User: The target is a thioredoxin from Eubacteriales: MKYLTITTETFQDVLDKADKPVLIDFWASWCGPCRMLGPVVEELAEKHSDKVIVGKVNVDEEPELAAKFNVMTIPTLIVFKDGQVTNTSVGVKTEQEILDLL

The starting binder is a nanobody: QVQLVESGGGLVQAGGSLRLSCAASGNLFNVVQVGWYRQTPGSQRELVATIDVEDGRFAGNTNYVDSVKGRFTISGDNAKNTVYLQMSSLKPEDTAVYYCNLRKYDPELGAVLLYWGQGTQVTVSS

Predicted starting complex, target first:
Amino acid sequence: MKYLTITTETFQDVLDKADKPVLIDFWASWCGPCRMLGPVVEELAEKHSDKVIVGKVNVDEEPELAAKFNVMTIPTLIVFKDGQVTNTSVGVKTEQEILDLL
Amino acid sequence: QVQLVESGGGLVQAGGSLRLSCAASGNLFNVVQVGWYRQTPGSQRELVATIDVEDGRFAGNTNYVDSVKGRFTISGDNAKNTVYLQMSSLKPEDTAVYYCNLRKYDPELGAVLLYWGQGTQVTVSS
């Protein structure tokens, strides 16, 4: 696997150590659209590891992270550069649409 | 828009029972699941129980966190657009604010919208 499972406890360390954009997929197992986006994000993590760090946050397991970023809709993609949110996207996206967020 | 109003919380002795209610109103088209979460001060909010919506009814599969299995039951009353959490054999560890969460599919967004209630306090004395 080329993506990170991000928890409330590991979140800041992932951002602090990143030398490229971090893309985080906020998802849940019961979420149909999340299951459609998941493979796209995972494929992106494998194909573009030189351009982006990909992580996933399960909102049922990490509700405080979801609350921190006001995630009221899933799936939500959030892009971080230098520890700051630079882009946000809601709903199922294609690989190119995700790359355009970076 | 969806609004959720929780009720039924209160103070109860260990071993006692309470029934929480989550009354839903507004546009309930495409609701896919309703759940109960709880949170104690200084801790993360924890999923407690869920019930799937099948054919527009709160009657699908249920799921529970291990710590409440056999003690809590989630159910629904479609005539009242209300989901219940029946809590039995309550322990001091069950003390928390309990929140209702409703999950609604939006086909235009290709996403699921998350709605939360304001919470209801449950306090279990030893």

Where does it sit?

Reply: All structures and outcomes here are computed predictions, not laboratory measurements. Numbering runs sequentially along each chain, without an antibody scheme.

The binder's CDR3 lies across target W30, C31, P33 and the M72–I74 loop. Binder G110, V112 and L114 form backbone hydrogen bonds with target V92, I74 and M72, respectively. Binder R103 makes a salt bridge to target D60, and the framework touches target D60, P63 and E64. Each design adds substitutions to the parent, meaning the best binder so far.

User: Before I order L114F, is it predicted to hurt binding?

Reply: Yes, predicted binding suffers. Like leucine, this CDR3 phenylalanine packs against target W30, M72 and I74, and it also reaches V59. But binder G110 loses its bond to target V92, and binder V112 leaves target P33, suggesting that the ring displaces the loop.

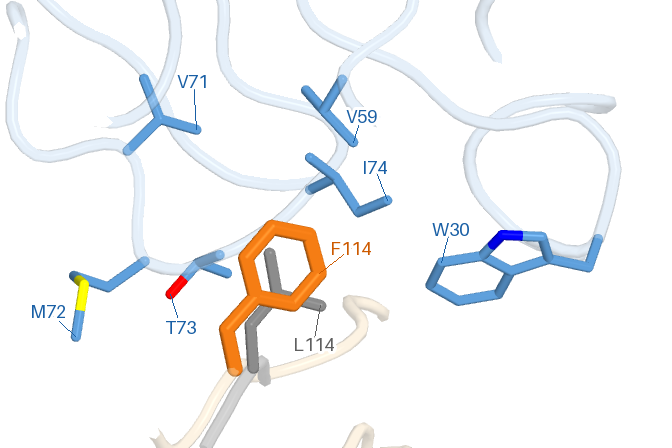
L114F beside target W30, M72 and I74, with the old side chain gray, the new one orange and target residues blue. Here and below, any dashes link polar atoms that lie close in one sampled model; the text follows the consensus of the predictions, so the two can differ.

User: Is L114Y worth synthesizing, going by predicted binding?

Reply: No, it is predicted to bind far worse. The complex cannot be modelled reliably, so the new contacts are unknown. As with phenylalanine, a rigid ring may fit poorly in leucine's place against target W30, M72 and I74.

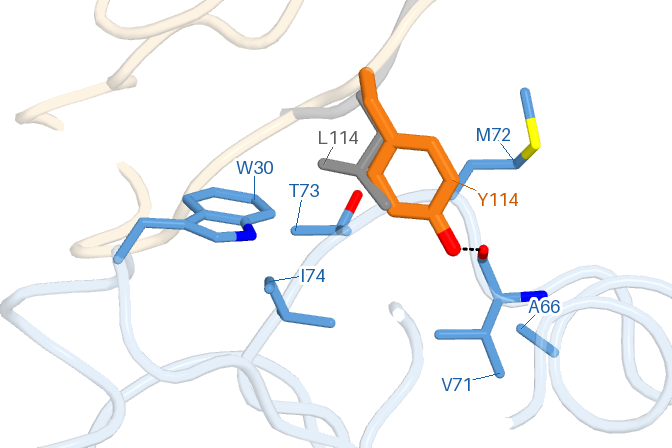
L114Y with target W30, M72 and I74.

User: How does L109W compare with the parent?

Reply: It is predicted to underperform by a wide margin. This CDR3 leucine only grazes target V90, G91 and V92, and with tryptophan no dependable binding mode emerges. Such light contacts don't explain the loss.

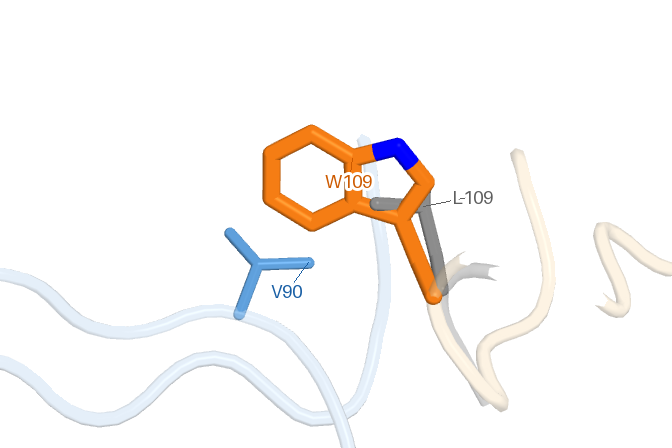
L109W near target V90.

User: Quick check on D55G: gain, loss or wash?

Reply: A predicted wash. Neither residue makes lasting target contact from this CDR2 position, which may be why removing the charge matters little. Binder G110's bond to target V92 disappears without evident cost.

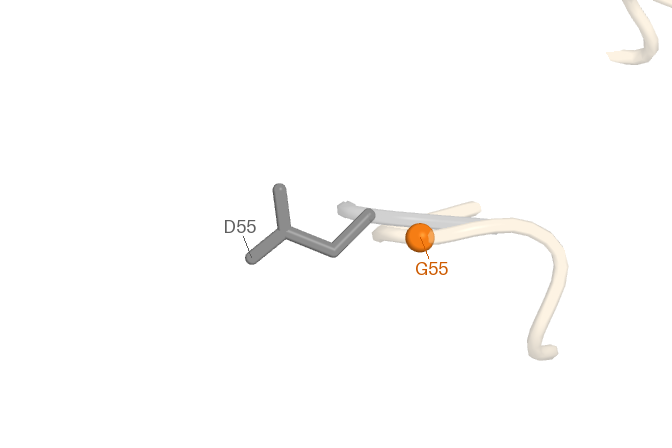
D55G, with no target residue close enough to draw.

User: What does Y105V/G110Y/L114Q do to predicted affinity?

Reply: Predicted affinity holds steady. In CDR3, V105 gives up tyrosine's contact with target P33, while Y110 adds packing on target V92. Q114 keeps target W30 and the backbone bond to M72, but stops packing on M72 and I74. Elsewhere, binder Y37 loses its hydrogen bond to target D60, and binder L109 gains one to target V92. Gains and losses may cancel, and the parent stays.

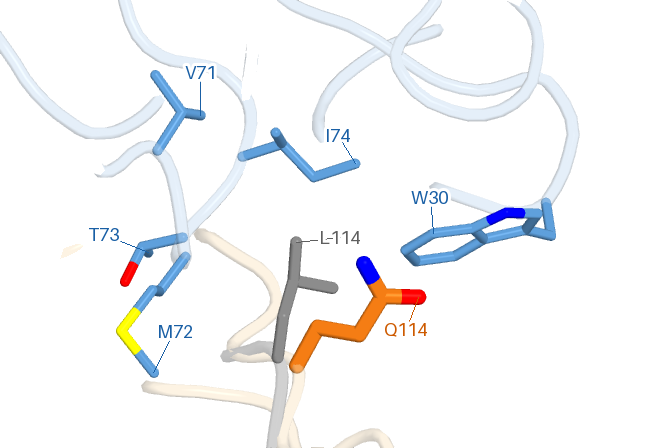
L114Q with target W30, M72 and I74.

User: My colleague thinks L109Y/A111Y/L113V has poorer predicted binding than the parent. Is that true?

Reply: Yes, the prediction is much poorer, with no trustworthy placement. In the parent's CDR3, L113 rests on target T73, L109 skims V90, and A111 lightly borders P33, P75 and their neighbors. The tyrosines may crowd the loop, but no single substitution can be blamed.

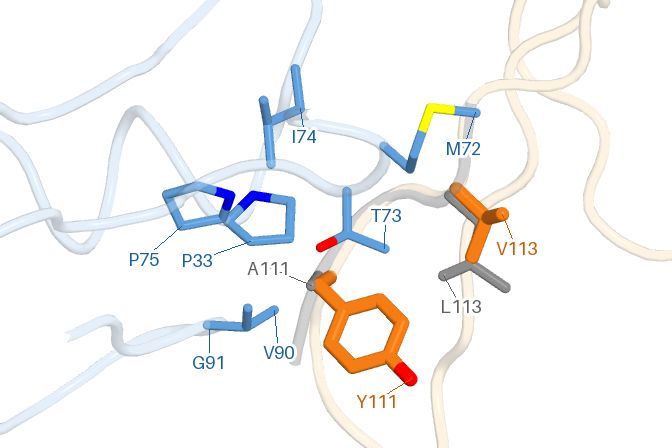
A111Y and L113V with target P33, T73, P75 and V90.

User: Before I order R103M/G110V/L114H, is it expected to hurt binding?

Reply: Yes, predicted binding suffers badly, and the binder's position is uncertain. Methionine cannot form R103's salt bridge to target D60, valine restricts the backbone that bonds to target V92, and histidine puts a polar ring where leucine meets target W30. Their separate effects are unknown.

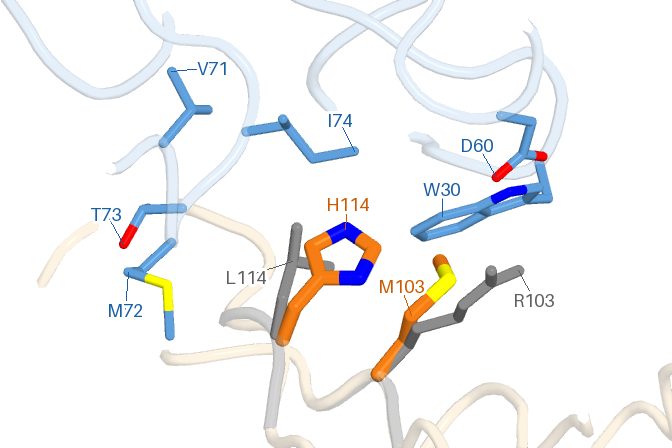
L114H and R103M, laid onto the earlier design's pose, with target W30, D60 and M72.

User: Is R103K worth synthesizing?

Reply: Yes, its predicted binding is tighter, and it becomes the parent. Lysine still lies against target W30, but the salt bridge to D60 goes. So do binder Y37's bond to target D60 and binder Q33's contact with target W30. These losses don't explain the gain, though they suggest the salt bridge is dispensable.

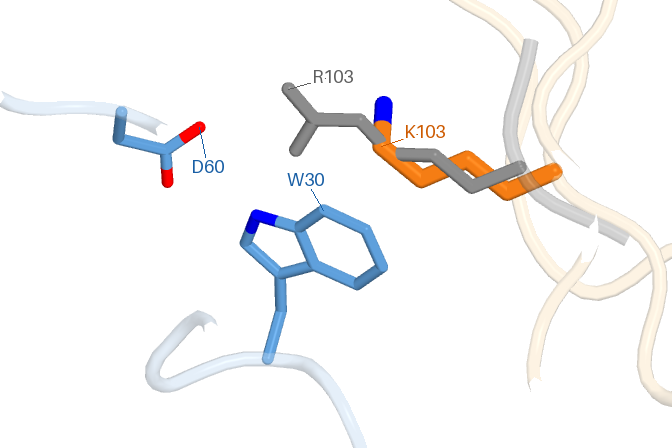
R103K with target W30 and D60.

User: How does K103S compare with this parent?

Reply: It is expected to underperform severely. Serine still touches target W30, but binder L114 no longer does, and restored contacts such as binder Y37 with target D60 don't compensate. Serine may be too short to cover the tryptophan as lysine and arginine can.

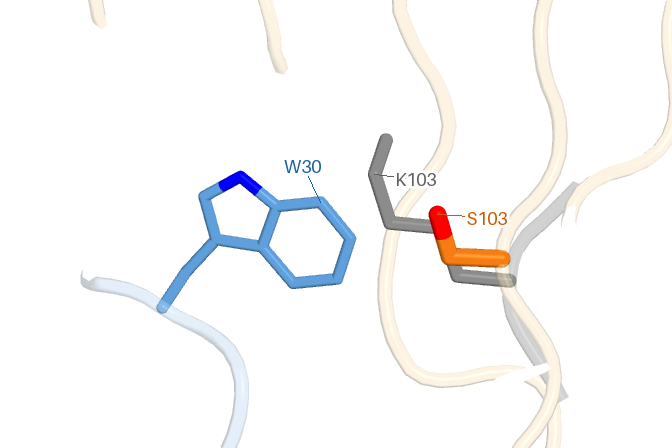
K103S beside target W30.

User: G110Y alone: gain, loss or wash?

Reply: A wash in the prediction, so the parent stands. Tyrosine keeps glycine's backbone bond to target V92 and adds packing against it. There seems to be room for a ring, but little reward.

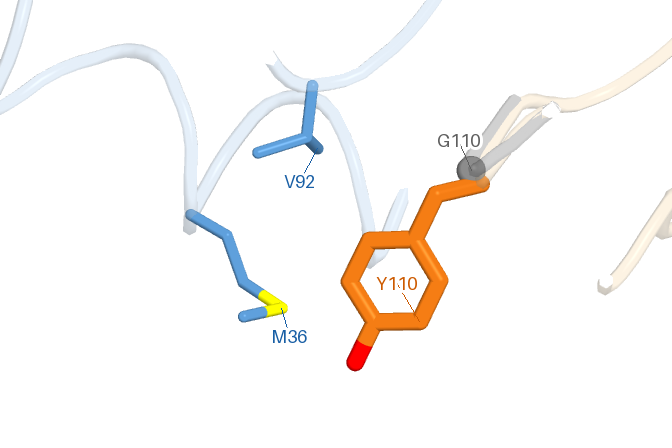
G110Y with target M36 and V92.

User: Describe the change in predicted affinity with L109K/A111F/L113R.

Reply: Predicted affinity falls sharply. Binder K109 only brushes target G91, F111 presses on target T73 and V90 where alanine hardly reached, and R113 keeps leucine's contact with T73. Added charge or bulk could be responsible, but the contacts don't settle it.

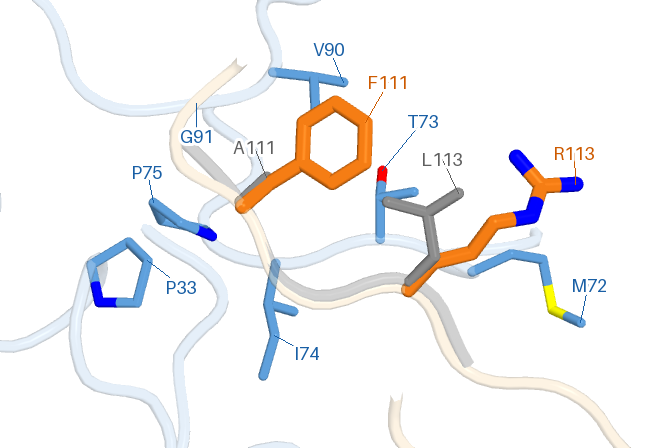
A111F and L113R with target M72, T73, P75 and V90.

User: My colleague thinks Y105H/G110P/A111V weakens predicted binding. Do you agree?

Reply: Yes, it is predicted to be far weaker, with no credible arrangement on the target. Histidine replaces the tyrosine on target P33, proline constrains the backbone that bonds to target V92, and valine enlarges the alanine near target P75. Distortion of the loop is plausible, though no substitution is isolated.

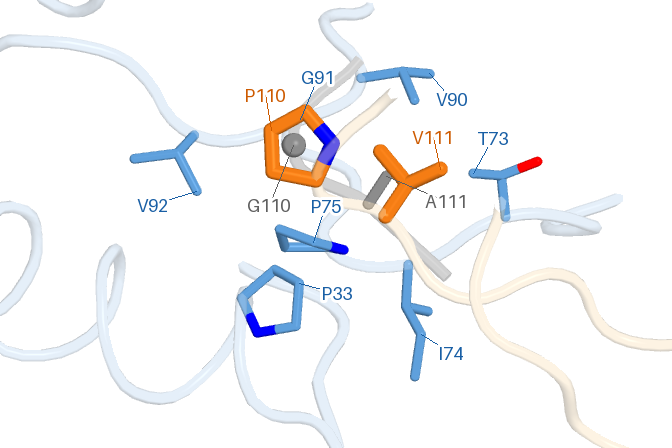
A111V and G110P with target P33, P75 and V92.

User: Before I order L113H, does it hurt predicted binding?

Reply: No, it is predicted to help, and it joins R103K in the parent. Leucine only packs against target T73, whereas histidine both packs and forms a hydrogen bond. A polar partner plausibly suits this threonine, with its hydroxyl group. Binder L109 also settles onto target V90.

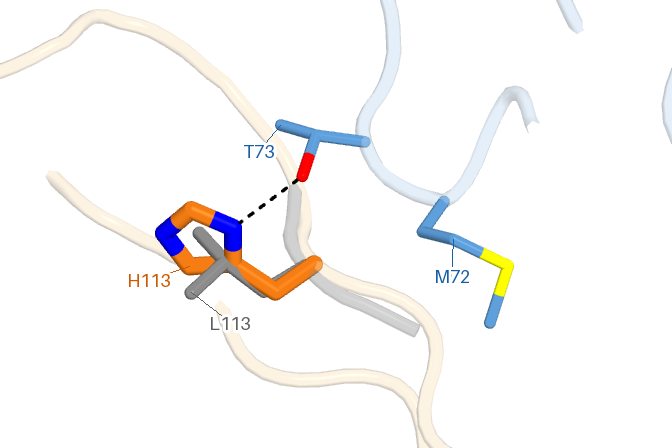
L113H with target M72 and T73.

User: Is V112F worth synthesizing?

Reply: No, its predicted binding is much weaker. This CDR3 position keeps target W30, P33 and the backbone bond to I74, and adds C31. However, binder Y105 leaves target P33, and framework Q44 leaves target P63 and E64. The ring may be too large for valine's niche, shifting the binder.

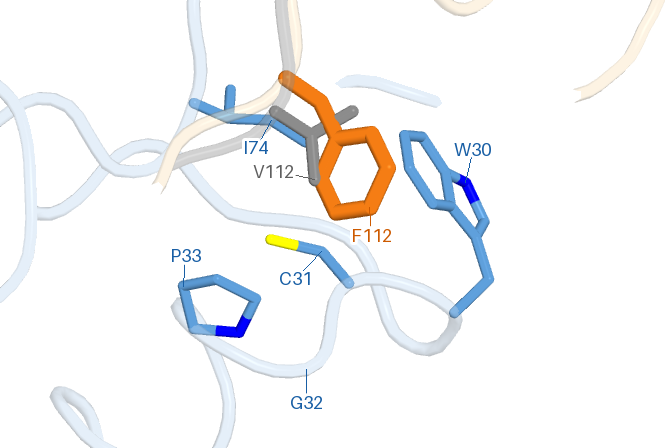
V112F with target W30, C31, P33 and I74.

User: Evaluate K103I/L109T/L114I against the parent.

Reply: It is predicted to fall far short. Both isoleucines keep contact with target W30, and I114 adds I74. But T109 loses leucine's packing on target V90 and its backbone bond to V92, and binder G110 loses its V92 bond too. These side chains all branch near the backbone and may jointly strain the loop.

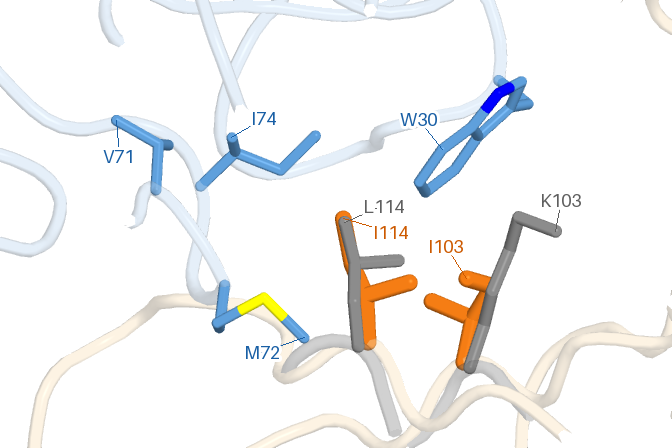
L114I and K103I with target W30, M72 and I74.

User: And K103Y: gain, loss or wash?

Reply: A large predicted loss. Tyrosine still meets target W30, but framework Q44 leaves target E64 and framework W116 leaves target M72. Like serine, it lacks the long, flexible, positively charged side chain this position seems to prefer.

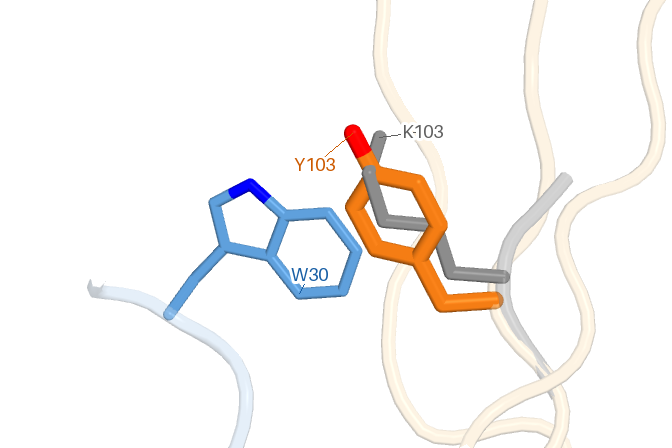
K103Y beside target W30.

User: How does predicted affinity change with F29R/K103R/H113F?

Reply: Predicted affinity falls. Binder position 29, in CDR1, stays clear of the target, and R103 touches target W30 as lysine does. F113 packs on target T73 but cannot make histidine's hydrogen bond. That is a plausible cause, though the substitutions aren't separated.

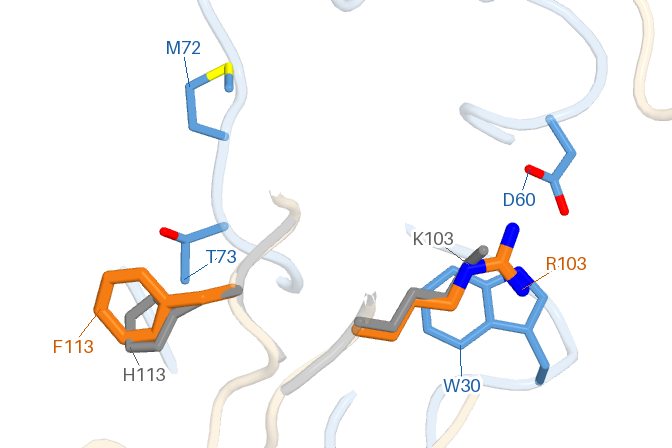
H113F and K103R with target W30, D60, M72 and T73.

User: My colleague thinks Y105D lowers predicted affinity. Is that so?

Reply: No, predicted binding is comparable, and the parent is unchanged. Aspartate gives up tyrosine's packing on target P33 and finds no replacement, so that contact seems to contribute little.

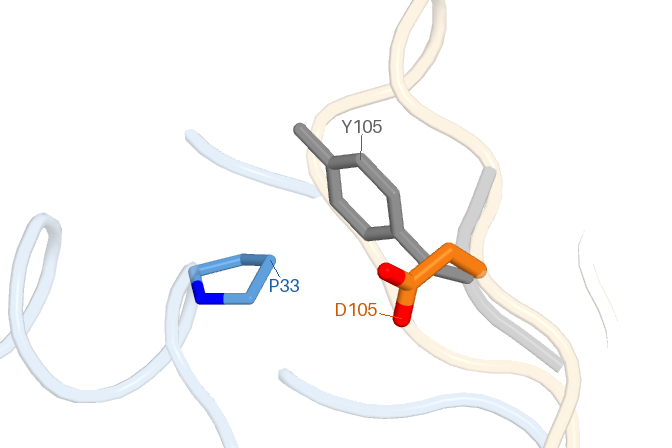
Y105D near target P33.

User: Before I order Q33S/K103R/G110N, is it expected to hurt binding?

Reply: No, it is predicted to help, and it becomes the parent. Binder position 33, in CDR1, has no stable target contact before or after. R103 keeps target W30 without regaining its salt bridge. N110 retains the backbone bond to target V92 and adds packing on V92 and P33. Framework Y37 and R45 regain target D60 and P63, while binder L109 and W116 lose their packing. Asparagine may fill space that glycine leaves, but the credit belongs to the combination.

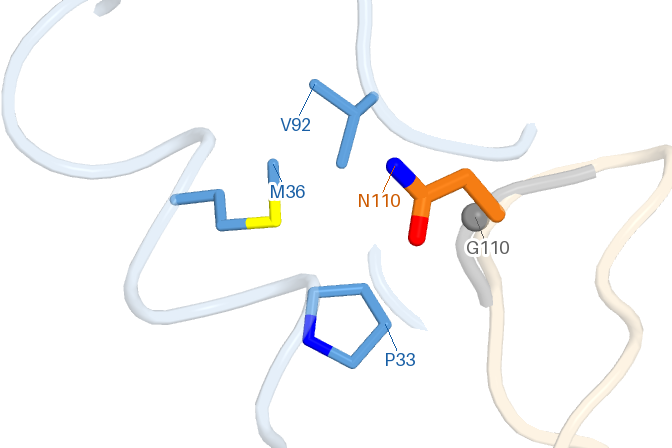
G110N with target P33, M36 and V92.

User: Which design is best overall?

Reply: That one, which differs from the start by Q33S/G110N/L113H, with position 103 back to arginine. Its interface is modelled with confidence, and its predicted binding is far better than the starting binder's.

Its sequence is: QVQLVESGGGLVQAGGSLRLSCAASGNLFNVVSVGWYRQTPGSQRELVATIDVEDGRFAGNTNYVDSVKGRFTISGDNAKNTVYLQMSSLKPEDTAVYYCNLRKYDPELNAVHLYWGQGTQVTVSS

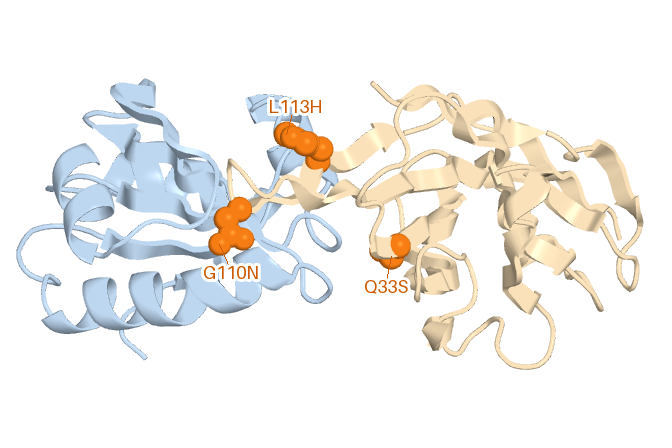
The final complex, with the target pale blue, the binder pale orange and side chains that differ from the start as orange spheres.

User: What does this target want from a binder?

Reply: The predictions favor a CDR3 that hydrogen-bonds to the backbone of target M72, I74 and V92, with framework Y37, Q44 and R45 supporting it around target D60 to E64.

Around target W30, they favor compact V112 and aliphatic L114, plus lysine or arginine at binder position 103, with no need for a salt bridge. Histidine at binder position 113 suits target T73, offering both packing and a hydrogen bond. Binder position 110 accepts tyrosine, and carries asparagine in the best combination. Binder positions 55 and 105 tolerate the single substitutions tried.

The predictions argue against aromatic rings at binder positions 112 and 114, serine or tyrosine at 103, and tryptophan at 109. Enlarging binder A111 also looks risky, although that evidence comes only from combinations.